# Side-chain swaps in a minibinder against a bacterial glycine cleavage system transcriptional repressor

Target sequence: MDHLVLTVIAADKPGVVERVAHCIAERGGNWLESRMAHMAGQFAGILRVSVPMENRSELVSALEDLSTQGIRVLVGESGGAQASASKPILMTLVGNDRPGIVREITALLSKQGVNLERLSTDVRPAPMSSDPLFHAEAALAVPASLALDTLQAALETLADDLMVELQLRSEE

Starting binder: SSEEKAEFVRAILRAYLEIFAENPDINARSLFKLFAETLKELFGADVDYEEFEKRFDNASPADYEKVFRELAEKVIEALQ

All structures and binding effects described here were predicted by computation, not measured.

## 1. L34S

Leu34, in the binder's second helix, packed against target Val5, Leu6, Leu74 and Gly76. With L34S, predicted affinity fell sharply. No reliable pose emerged, probably because serine was too small and polar to cover this greasy patch.

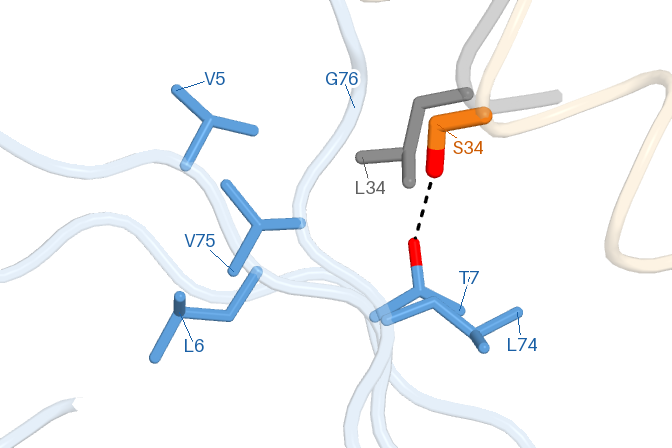
L34S near target Val5, Leu6, Leu74 and Gly76, with the old side chain gray, the new one orange and target residues blue. In every panel, a dashed line is a polar contact in that particular model; the text counts only contacts that most of the models share.

## 2. T38W

Binder Thr38 lay against target Thr7 and hydrogen-bonded to it. The computed change for T38W was a large decrease in binding. The pose became uncertain, suggesting that tryptophan was too bulky here.

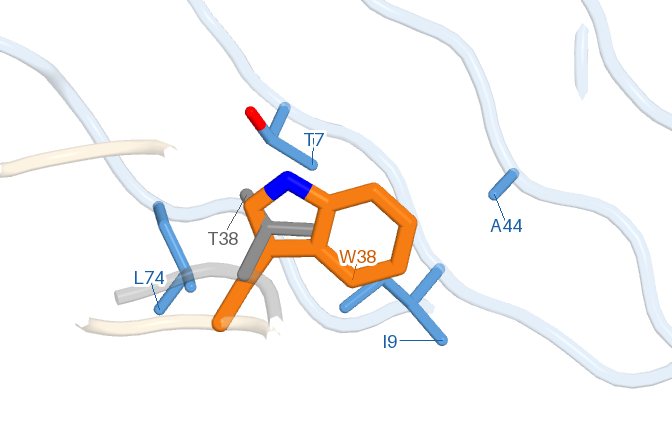
T38W with target Thr7, Ile9, Ala44 and Leu74.

## 3. L31G

Binder Leu31 only grazed target Val5 and Ile46. L31G was predicted to bind about as well as the baseline, still the starting design. Glycine made no stable contact and the pose shifted, but the leucine had apparently contributed little.

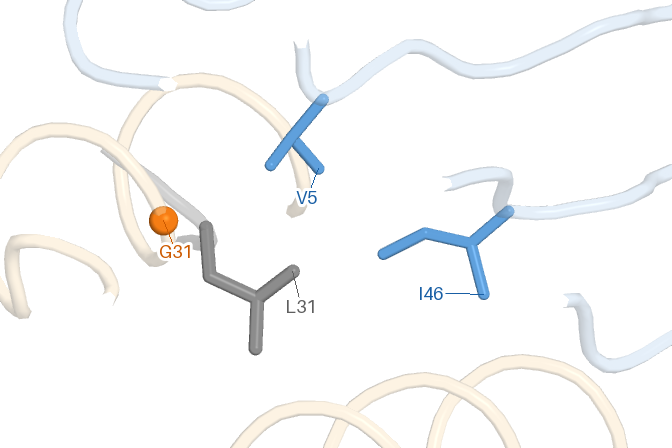
L31G with target Val5 and Ile46.

## 4. D57Y

Asp57, in the binder's third helix, had no lasting target contact. With D57Y, predicted affinity held. Tyrosine also stayed clear of the target, although the pose moved and binder Lys33 lost its salt bridge to target Glu77.

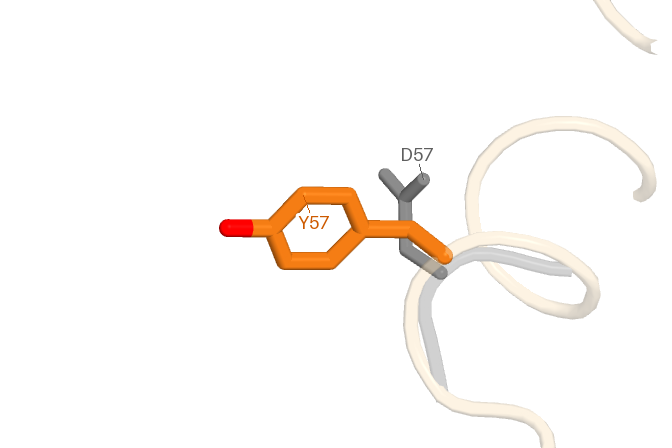
D57Y, with no target residue close enough to draw.

## 5. I19F

Ile19, in the binder's first helix, rested on target Glu33, Ser34, Arg35 and Ile46. The modelled effect of I19F was an increase in binding, and this design became the baseline. Phenylalanine kept those contacts and added target Val5, Leu47 and Arg48. Its broad ring probably covered the strand surface more fully.

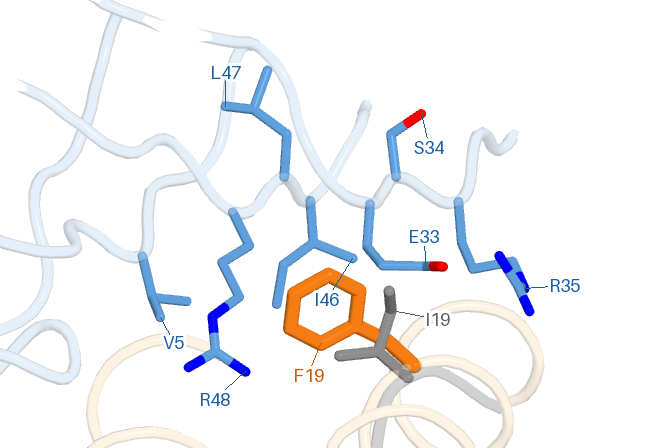
I19F with target Val5, Glu33, Arg35, Ile46 and Arg48.

## 6. L34V

Binder Leu34 now touched target Thr7 as well as Val5, Leu6, Leu74 and Gly76. L34V was predicted to bind far more weakly than the baseline. Valine merely brushed the patch, and binder Phe19 lost target Val5. Hydrophobicity without leucine's reach seemed insufficient.

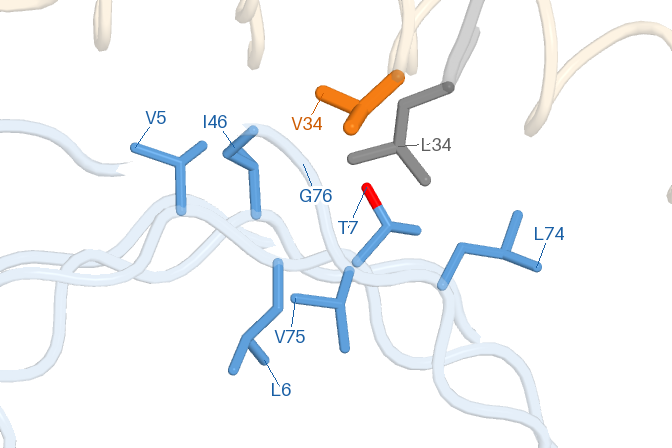
L34V with target Val5, Thr7, Leu74 and Gly76.

## 7. L34H

This swap replaced the same binder leucine on the target's Val5 and Leu74 patch. With L34H, predicted affinity fell. Histidine retained much of the packing and hydrogen-bonded to target Thr7 and the Gly76 backbone, but lost Val5. Its length may explain why it cost less than serine or valine, and its polarity why it trailed leucine.

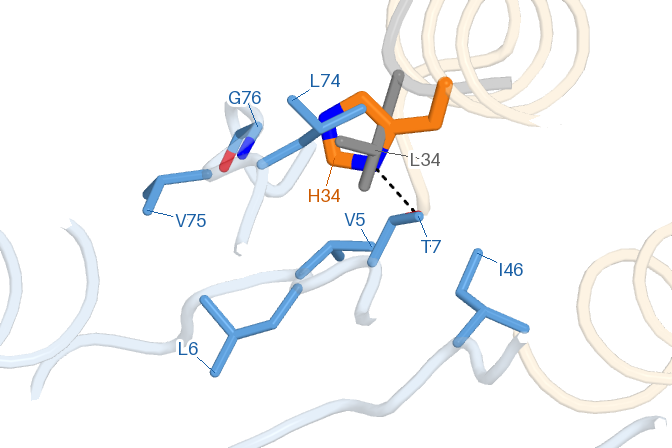
L34H with target Val5, Thr7, Leu74 and Gly76.

## 8. F8I, E37W and Y64R

Binder Phe8 lay across target Ala37, Met39, Gln42, Phe43 and Ala44. Binder Glu37 skimmed target Leu74, and Tyr64 made no stable contact. The computed change was a decrease in binding. Trp37 gained packing on target Thr7, Ile9, Arg72 and Leu74, Arg64 stayed uninvolved, and Ile8 kept only Met39. Losing the ring at position 8 was a plausible cause, though not an isolated one.

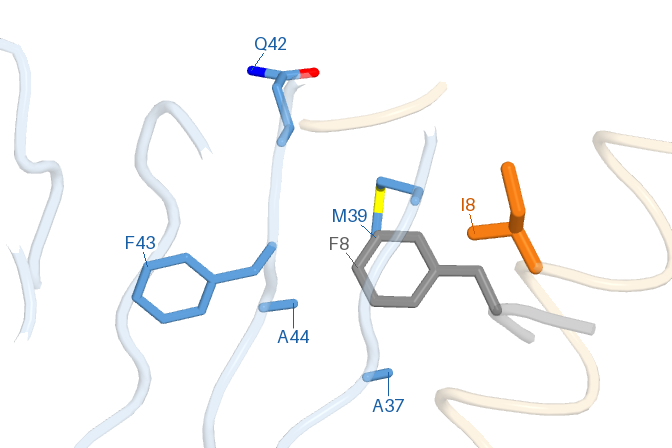
F8I with target Ala37, Met39, Gln42, Phe43 and Ala44.

## 9. N27Y

Asn27, in a binder loop, lightly touched target Ser78. N27Y left predicted binding level with the baseline. Tyrosine only brushed target Gly80 through Ala83, probably too loosely to matter.

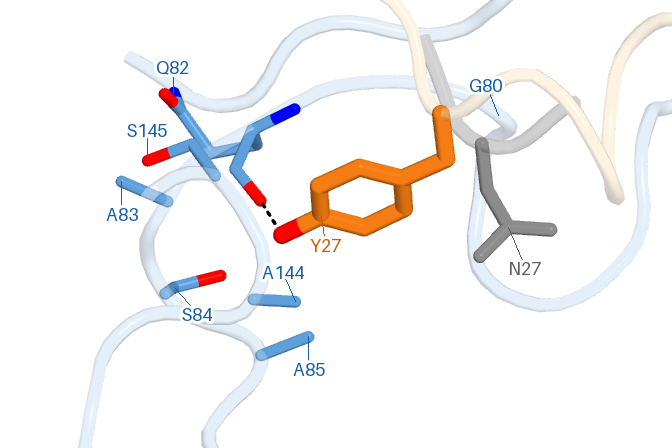
N27Y with target Gly80, Gln82 and Ala83.

## 10. A11N, E18A and L42Y

Binder Ala11 grazed target Ala37, Glu18 formed a salt bridge with target Arg35, and Leu42 packed on target Ile9. With these swaps, predicted affinity fell. Asn11 hydrogen-bonded to the target backbone at His38, and Tyr42 did so at Ala10 and Phe43. The new bonds may not have offset the loss of the salt bridge and of binder Thr38's bond to Thr7.

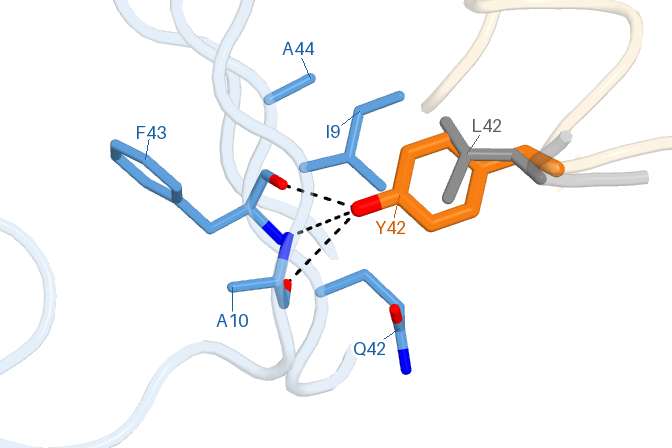
L42Y with target Ile9, Ala10, Gln42 and Phe43.

## 11. A11M, I12A and K33Q

Binder Ala11 sat lightly by target Ala37, Ile12 packed on target Ala44, and Lys33 paired with target Glu77. The modelled change was a large decrease in binding. Met11 reached target Ala37 and Met39, but Ala12 lost Ala44, and Gln33 touched Glu77 without a salt bridge. Binder Thr38 also lost its bond to Thr7. Since the Lys33 bridge had vanished harmlessly in trial 4, shrinking Ile12 seemed the likelier cause.

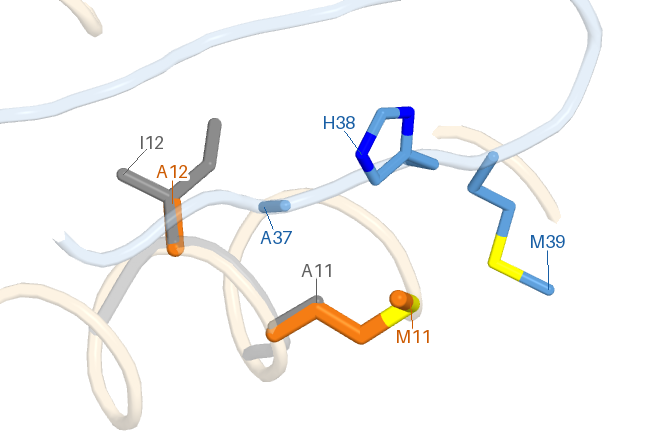
A11M and I12A with target Ala37, His38 and Met39.

## 12. N27S

Binder Asn27 had only its faint contact with target Ser78. N27S was predicted to match the baseline. Serine made no lasting contact, again suggesting a peripheral position.

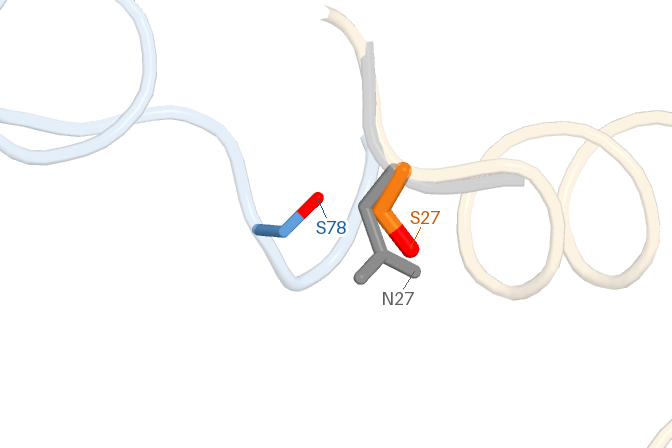
N27S with target Ser78.

## 13. A15M, E41V and S60K

Binder Ala15 touched target Arg35, Glu41 packed on target Ile9 and formed a salt bridge with Arg72, and Ser60 had no stable contact. With these swaps, predicted affinity held. Met15 spread over target Arg35 to Ala37 and Ala44 to Ile46, while Lys60 remained free. Val41 touched target Arg72 and Leu74 but lost Ile9 and the bridge, and binder Thr38 lost its hydrogen bond. Gains and losses may have cancelled.

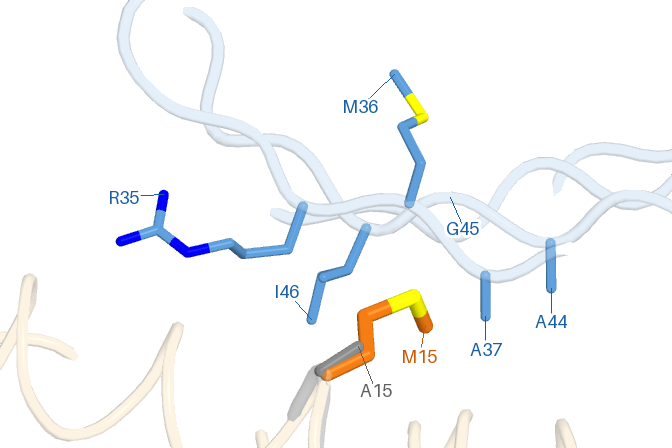
A15M with target Arg35, Met36, Ala37, Ala44 and Ile46.

## 14. F8Y, L34H and Y64F

Binder Phe8 covered the target surface around Met39, Leu34 filled the Val5 and Leu74 patch, and Tyr64 lay off the interface. The computed change was a decrease in binding. Tyr8 hydrogen-bonded to the target backbone from Gln42 to Ala44, His34 again lost Val5, and Phe64 made no stable contact. L34H had weakened predicted binding by itself, leaving the effect of F8Y unresolved.

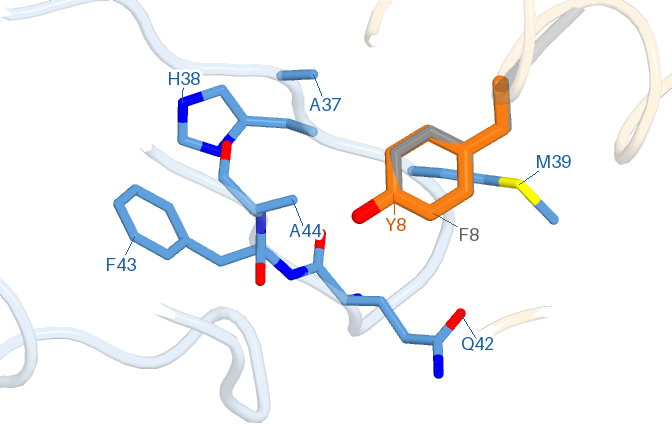
F8Y with target Ala37, Met39, Gln42, Phe43 and Ala44.

## 15. F8W, D25R and A62N

Binder Phe8 spanned target Ala37, Met39 and Gln42 to Ala44, Asp25 formed a salt bridge with target Arg48, and Ala62 had no lasting contact. The trio was predicted to bind more weakly than the baseline. Trp8 kept only Met39, Arg25 lost the bridge, and Asn62 stayed clear. Either a poorly fitting ring or a positive charge near Arg48 could have been responsible.

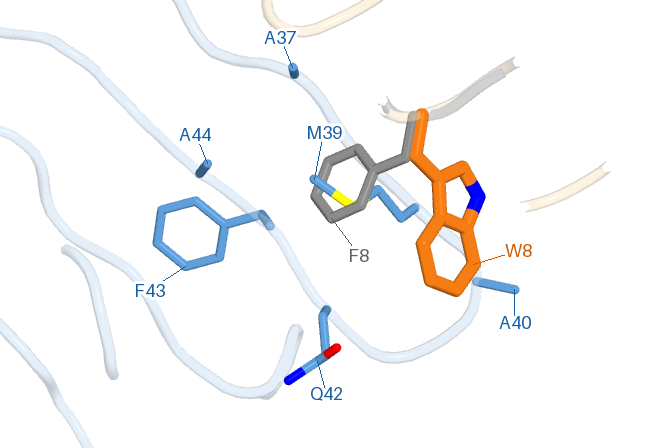
F8W with target Ala37, Met39, Gln42, Phe43 and Ala44.

## 16. A15M, Y16F and E37R

Binder Ala15 touched target Arg35, Tyr16 packed on target Ile46 and hydrogen-bonded to Thr7, and Glu37 grazed target Leu74. With these swaps, predicted affinity rose, and all three joined the baseline. Met15 again covered target Arg35 to Ala37 and Ala44 to Ile46. Phe16 kept Ile46 without the hydrogen bond, while Arg37 packed on Leu74 and bonded to the target's Val75 backbone. The added contacts plausibly outweighed the lost bond and the loss of binder Glu18's bridge to Arg35, but no single swap could be credited.

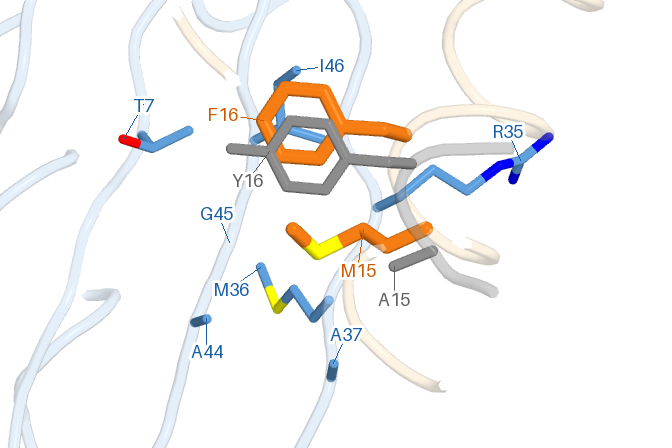
A15M and Y16F with target Thr7, Arg35, Ala37, Ala44 and Ile46.

## 17. E22D

Binder Glu22 by now only skimmed target Arg35. E22D produced essentially no change in computed binding and was not retained. Aspartate formed a salt bridge with Arg35 but sat near target Glu33, so attraction and repulsion may have balanced.

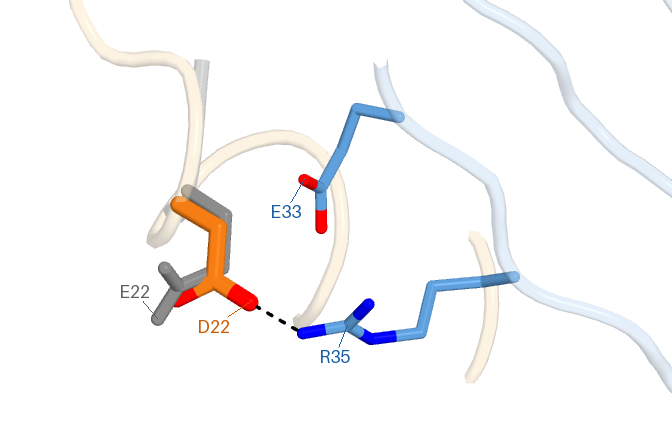
E22D with target Glu33 and Arg35.

## Final design

The best design carried A15M, Y16F, I19F and E37R. It had a confidently modelled interface and was predicted to bind far better than the starting binder.

Final binder: SSEEKAEFVRAILRMFLEFFAENPDINARSLFKLFARTLKELFGADVDYEEFEKRFDNASPADYEKVFRELAEKVIEALQ

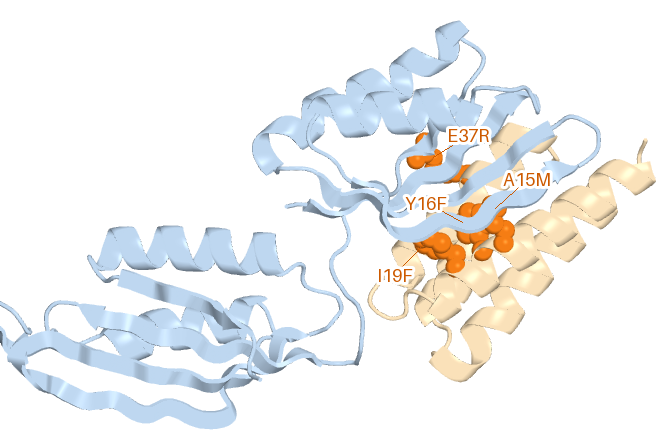
The final complex, with the target pale blue, the binder pale orange and the changed side chains as orange spheres.

## What the target favored

The predictions favored broad hydrophobic coverage of the target's strands by the binder's first two helices. The clearest preferences were binder Leu34 on target Val5 and Leu74, and the aromatic Phe19 over target Ile46 and its neighbors. Met15, Phe16 and Arg37 were favored as a group. Combined swaps suggested, less firmly, keeping binder Phe8 by target Met39, a sizeable nonpolar residue at 12 against Ala44, and an acid at 25 facing Arg48.

The predictions disfavored short or polar side chains at binder position 34 and tryptophan in place of the compact Thr38. New hydrogen bonds and salt bridges did not reliably improve computed binding, and the swaps tried at binder positions 22, 27, 31 and 57 made little difference.